The target is 2-oxo-4-hydroxy-4-carboxy-5-ureidoimidazoline decarboxylase from Micrococcales.

Target sequence: MIDDTPRTRELLTTALHVRRWVDEVAAGCPYDDVEAMLPVADLAARHLSDAEVGEAMAGHPRIGERGTGSGAALSRSEQSSSTTEDPALVAAMAEGNAAYEQRFGRIFLIRAAGRTRPEILAELRRRLTSDPETETREAADQLRQIALLRLNTLFA

Starting minibinder: SKKKEIRARNRAQFKALFILYKRLTPEDGPSYQEAKSLFQKAIAANSLKDQKKYAKKLIKLVEKQKEIDEDLKQLILENLEDIVKR

A model of the two together, with the target as the first chain:
């Protein structure tokens, strides 16, 4: 049983830092379990506005930065990979992230679970060439996917 | 039980769809009160048969909505159809 409590709202905020979304998902409480919450969370995260995308980005650290609070441990786990990385791949990711941030004014976000590092780099390069409106919609979709993944962990 | 789990999932979907519907439609429109009544009955329903009945009624009402963005209307309709099919 998941009830509308300050703790529940804290966990929702960790999943997606968007006040409207947190309020809408919490309004569906009580939920029997996370499986009952996921459809509500998904629907509420469709069509995030540009302002809401910006609001959500406050909870996502850059490479080399540490976030504070409950989101930081999840971010490290979500970005965890194999023990050894190709130095050329590391350099390409750093270059791509810098170019992305310079062009779009925000960090690059992608649901990393289920993707290899070369796949992430390919997506970064593809999305770097998108027009800003298209890229904002893609970032919103990735934020939604990351949120749903986080809910499974946070409410397990 | 399996039926209890299905009813609970349907109820959560009705709650989510009602929240979305309220965001997308004006409160002073004539169809809003009809939709509100149907969503409230769907959320309160204690049987799969009643949940499916109210989902079908909501489908007909939502199909006629002209003020809802077509992609969002289709999303609502797909979720309601899922309930009917369970």
């Amino acid at each position: 049983m998941i009830d509308d409590t300050p703790r529940t709202r804290e966990l929702l905020t960790t999943a997606l830092h968007v006040r409207r979304w947190v309020d809408e998902v919490a309004a569906g409480c009580p939920y029997d379990d996370v499986e009952a919450m996921l459809p509500v969370a998904d629907l509420a995260a469709r069509h995030l506005s540009d302002a809401e995308v910006g609001e959500a980005m406050a909870g996502h650290p850059r490479i080399g930065e540490r976030g504070t609070g409950s989101g930081a441990a999840l971010s490290r786990s979500e970005q965890s990979s194999s023990t050894t990385e190709d130095p050329a791949l590391v350099a390409a990711m750093a270059e791509g992230n810098a170019a992305y941030e310079q062009r779009f004014g925000r960090i690059f976000l992608i649901r990393a679970a289920g993707r290899t590092r070369p796949e992430i780099l390919a997506e970064l390069r593809r999305r770097l060439t998108s027009d800003p409106e298209t890229e904002t919609r893609e970032a919103a979709d990735q934020l939604r996917q990351i949120a749903l993944l986080r809910l499974n962990t946070l409410f397990a | 039980s399996k039926k209890k789990e299905i009813r609970a999932r349907n109820r959560a979907q009705f709650k989510a769809l009602f929240i979305l519907y309220k965001r997308l439609t004006p409160e002073d429109g004539p169809s809003y009160q009809e939709a509100k009544s149907l969503f409230q009955k769907a959320i309160a329903a204690n049987s799969l048969k009643d949940q499916k009945k109210y989902a079908k009624k909501l489908i007909k009402l939502v199909e006629k909505q002209k003020e809802i963005d077509e992609d969002l209307k289709q999303l609502i309709l797909e979720n309601l159809e899922d309930i009917v099919k369970r």

All structures and binding effects described here are computed predictions, and none has been measured.

The first variant combines A8G, R23Q and L75M, and by the model it is less likely to bind than the starting design, which remains the baseline. Originally, binder R23 on helix 1 forms a salt bridge with target E24, L75 on helix 4 rests against target L43 and R46, and A8 grazes target D32. The variant cannot be placed reliably on the target. Losing the salt bridge could explain this, as could putting glycine in a helix, but the changes are not separated.

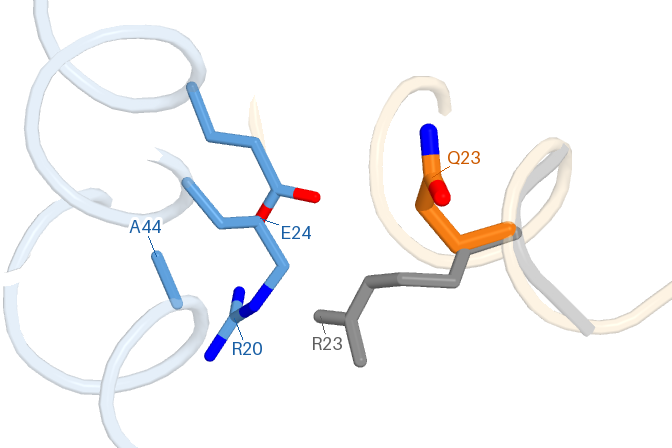
R23Q laid onto the earlier pose near target R20, E24 and A44, with the old side chain gray, the new one orange and target residues blue. The close-ups each come from a single predicted structure, whose polar contacts are dashed; the text follows the consensus of the predictions, so the two can differ.

L48V, on helix 3, leaves the predicted chance of binding about where it was and is not kept. Neither leucine nor the smaller valine makes a lasting contact with the target.

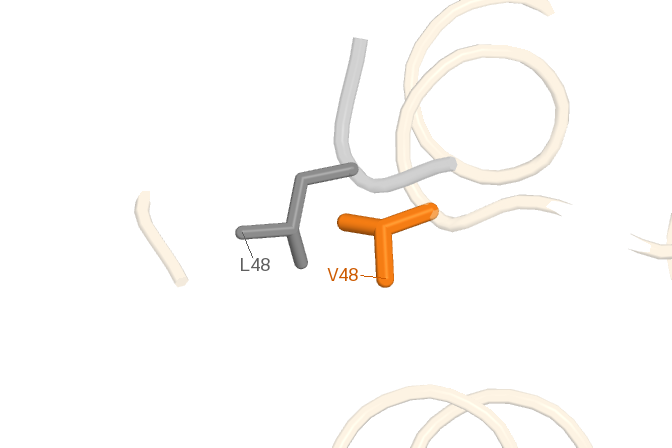
L48V, with no target residue near enough to draw.

With L72I on helix 4, the design is about as likely to bind, by the model, so the baseline stands. Both side chains lie against target H47, which suggests that this spot hardly distinguishes the two isomers. Binder A12 also picks up a contact with target A36, to no evident benefit.

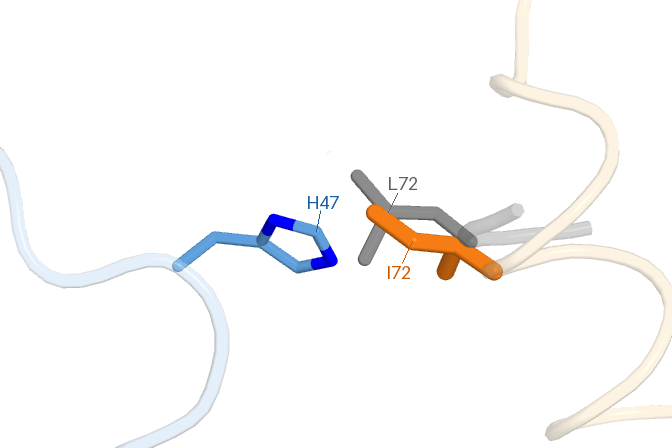
L72I beside target H47.

K15R makes binding less likely in the model and is dropped. The lysine on helix 1 sits against target G28, whereas the arginine variant has no dependable docking position. Since the charge is unchanged, the broader guanidinium group may fit poorly so near the target backbone.

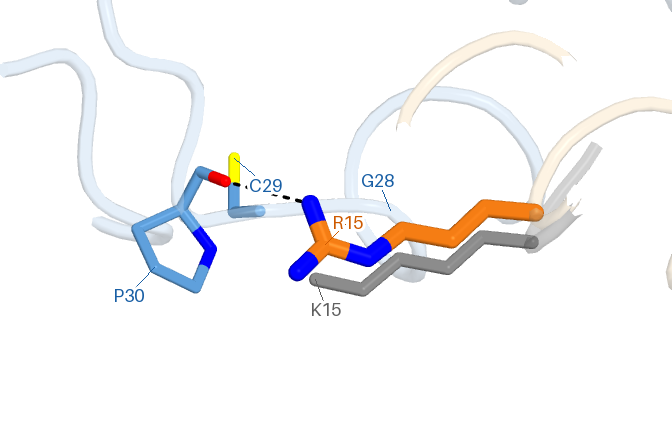
K15R with target G28, C29 and P30.

A8K, L17M and L72D together give a variant that the model finds more likely to bind, and it becomes the baseline. Binder D72 hydrogen bonds to target H47, where leucine only leaned against it. On helix 1, K8 brushes target D32 much as alanine did, and M17 meets target L43 more lightly than leucine did. Elsewhere, binder A12 gains contact with target A36, and binder K15 hydrogen bonds to the backbone of target P30. A polar partner for the histidine is an appealing explanation, though no single change can take the credit.

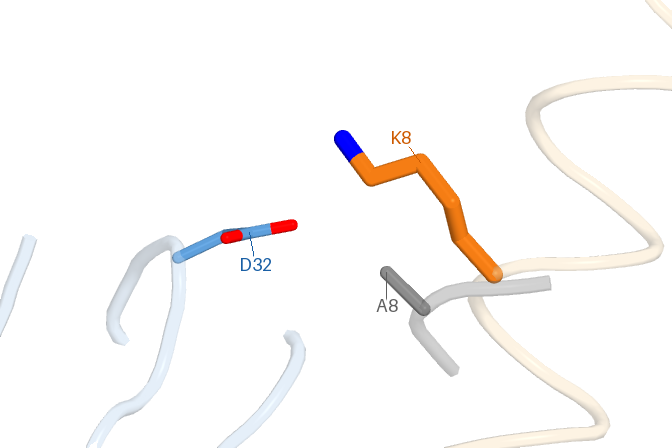
A8K next to target D32.

D69K, in a binder loop, also raises the predicted likelihood of binding and joins the baseline. Neither residue holds a contact with the target, so the contacts do not explain the gain. Reversing the charge might help at longer range, since the target is acidic overall.

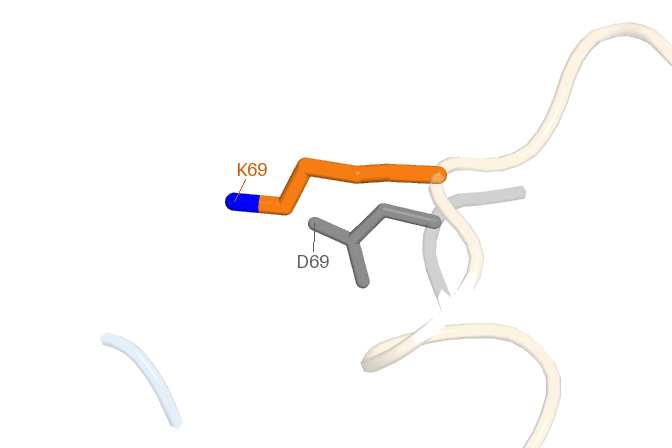
D69K, with no target residue within drawing distance.

Combining A16L, D71A and L75M leaves the design far less likely to bind, by the model, and none is kept. In the baseline, binder A16 on helix 1 nestles against target V40 and L43. On helix 4, D71 skims target H47 and L75 meets target L43 and R46. No trustworthy arrangement emerges for the variant. Leucine may be too large for the space alanine fills, but L75M has now appeared in two losing combinations and could also be responsible.

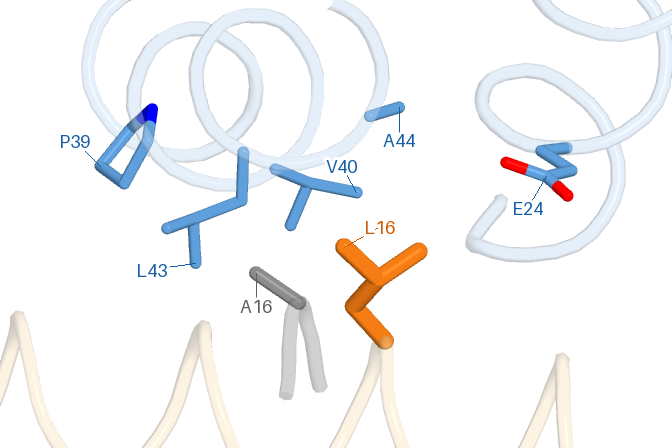
A16L among target E24, P39, V40, L43 and A44.

K56R makes no real difference to the modelled chance of binding and is set aside. This helix 3 position keeps its positive charge and has no persistent target contact in either form.

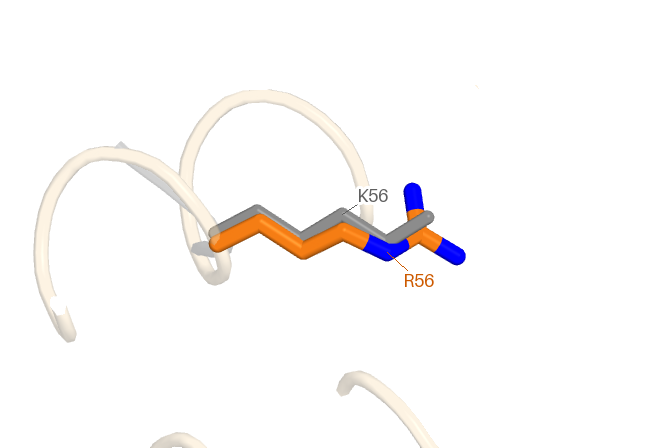
K56R, with no target residue close enough to show.

The M17R variant is neither more nor less likely to bind, by the model, so methionine stays. Both side chains lie along target L43, while binder L75 loses its contact with target R46. The hydrocarbon portion of arginine can probably stand in for methionine here.

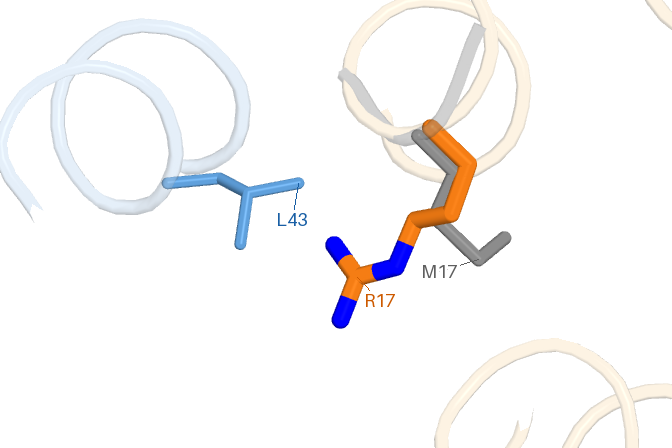
M17R alongside target L43.

Q13I, on helix 1, makes predicted binding far less likely and is discarded. Glutamine makes only glancing contact with target P39, yet with isoleucine the binder has no well-defined placement. So light a contact does not explain so large an effect. A side chain that branches next to the backbone may be awkward here, or the polar amide may matter.

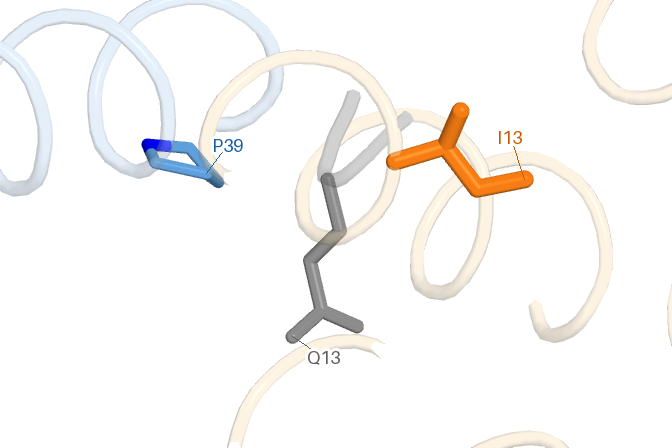
Q13I laid onto the earlier pose, with target P39.

With K8R, D71H and L75W, the model rates the design far less likely to bind, and the baseline is unchanged. In that baseline, binder K8 forms a salt bridge with target D33, D71 lightly meets target H47, and L75 fits against target L43 and R46. The variant yields no reliable complex. Arginine preserves the charge at position 8, so crowding by tryptophan is a natural suspect. However, this variant and the A16L combination also both remove binder D71.

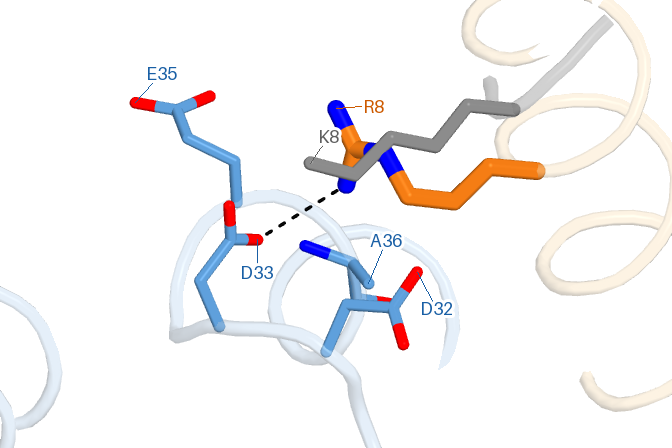
K8R with target D32, D33, E35 and A36.

P30D, on the binder's helix 2, is about as likely to bind as the baseline in the prediction and is not carried forward. Neither residue engages the target consistently. A new contact between binder I19 and target V40 brings no clear advantage.

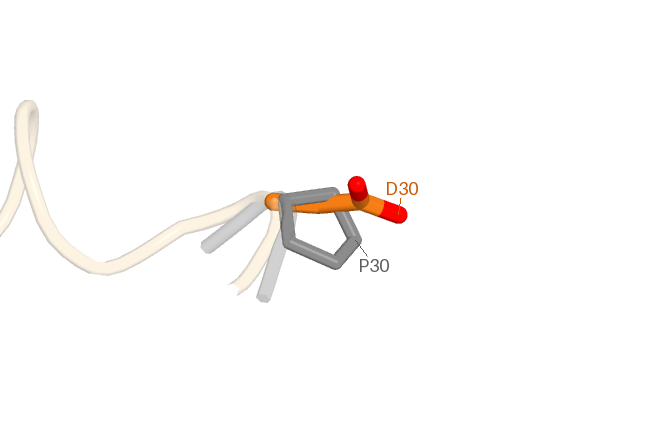
Binder change P30D, with no target residue near enough to include.

L20F makes the design more likely to bind, by the model, and enters the baseline. Like leucine, the phenylalanine on helix 1 presses against target L43. Binder K15 also gains contact with target V40, and binder A16 with target P39. The larger aromatic side chain may help seat the helix more fully on this hydrophobic patch.

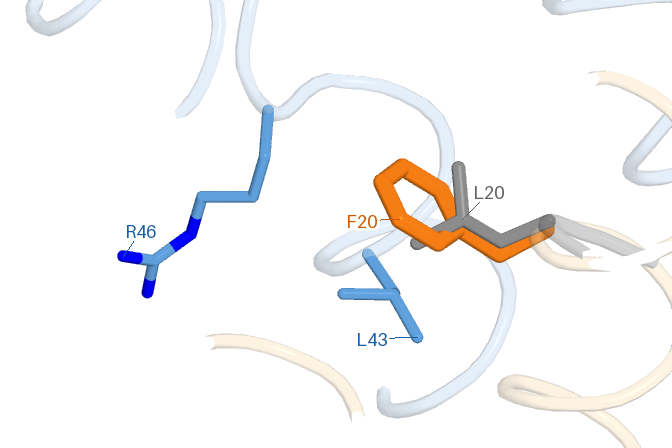
L20F with target L43 and R46.

For S31G, on helix 2, the computed likelihood of binding holds about steady, and serine is retained. Neither residue has a stable target contact, and any cost of glycine's flexibility does not show in the outcome.

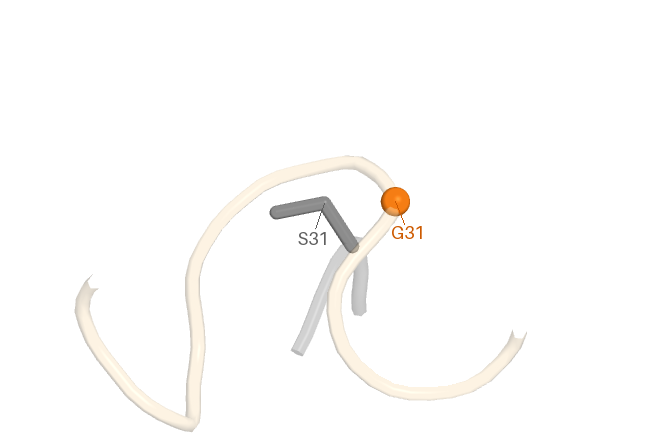
S31G, with no target residue in drawing range.

R23Y is far less likely to bind according to the model and is rejected. Binder R23 lies against target R20 and E24, forming a salt bridge with the glutamate despite the nearby positive charge. With tyrosine, no convincing placement is found. Both variants that neutralize position 23 lose ground, and this one isolates the change, suggesting that the salt bridge outweighs any repulsion. The rigid ring may also fit badly.

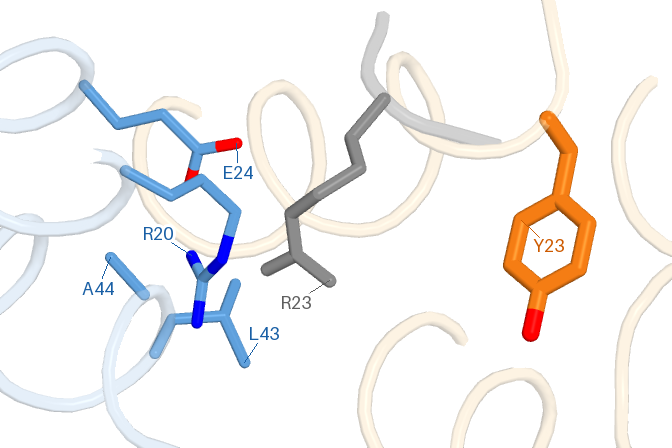
R23Y laid onto the earlier pose, with target R20, E24, L43 and A44.

After D72R, modelled binding is far less likely, so aspartate stays. The hydrogen bond to target H47 disappears and the binder shifts, with R72 forming a salt bridge to target E24 close to the positive target R20. Binder I19 and F20 gain contacts with target G28 and A44, respectively. Meanwhile, binder A12 leaves target A36 and P39, and binder K15 loses a hydrogen bond to the backbone of target G28. The new salt bridge apparently cannot repay what the rearrangement costs.

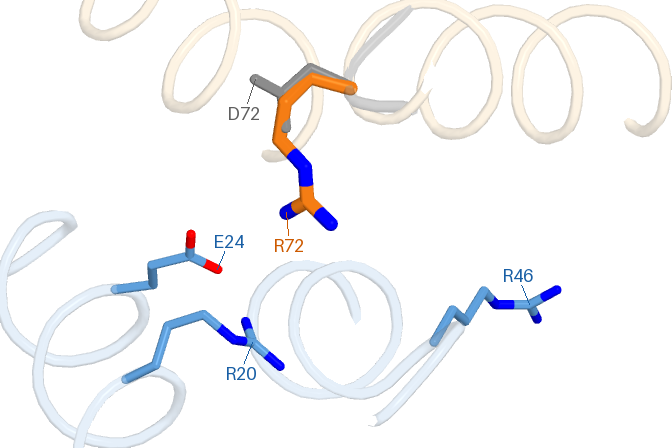
D72R with target R20, E24 and R46, the old binder laid onto the new pose.

I19R, on helix 1, is more likely to bind by the model and becomes the baseline. Isoleucine contacts target E24 and V40, while arginine keeps only E24. The binder shifts here too, losing the same A12 contacts and K15 hydrogen bond. In exchange, binder R9 reaches target A36, and binder E5 meets target D32 despite their shared negative charge. A positive side chain beside target E24 plausibly helps, although R19 shows no salt bridge. The contacts lost in both shifts therefore seem dispensable.

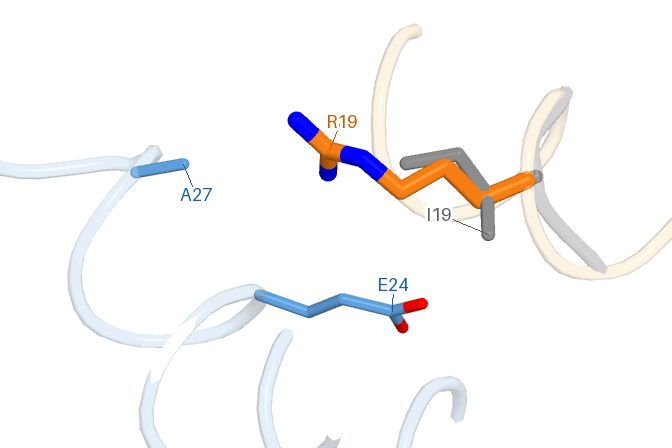
I19R with target E24 and A27, the old binder laid onto the new pose.

The best design overall carries A8K, L17M, I19R, L20F, D69K and L72D. By the model it is far more likely to bind than the starting design, and its interface is predicted with confidence.

Final sequence: SKKKEIRKRNRAQFKAMFRFYKRLTPEDGPSYQEAKSLFQKAIAANSLKDQKKYAKKLIKLVEKQKEIKEDDKQLILENLEDIVKR

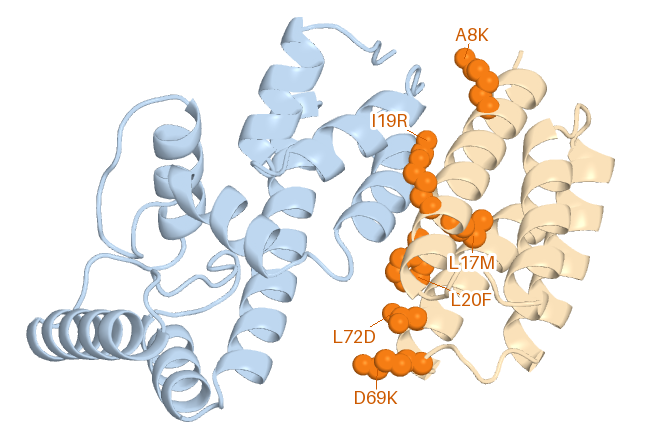
The whole final complex, with the target pale blue, the binder pale orange and side chains that differ from the start as orange spheres.

For this target, the predictions favor a binder whose helices 1 and 4 cover the hydrophobic patch around target V40 and L43. That means a small alanine at binder position 16, phenylalanine at 20 reaching target L43, R46 and H47, and leucine at 75. The evidence for 16 and 75 comes only from combined changes. Position 17 accepts methionine or arginine against target L43.

Around that patch, the predictions favor polar and charged side chains on the binder: arginines at 19 and 23 beside target E24, glutamine at 13 against target P39, and aspartate at 72 to hydrogen bond with target H47, though that aspartate arrived with other changes. Lysine at 69 is favored without any steady contact.

The predictions argue against tyrosine at 23, isoleucine at 13 and arginine at 15 or 72, and less certainly against enlarging A16 or replacing D71 or L75. The changes tried on helices 2 and 3 offer little either way.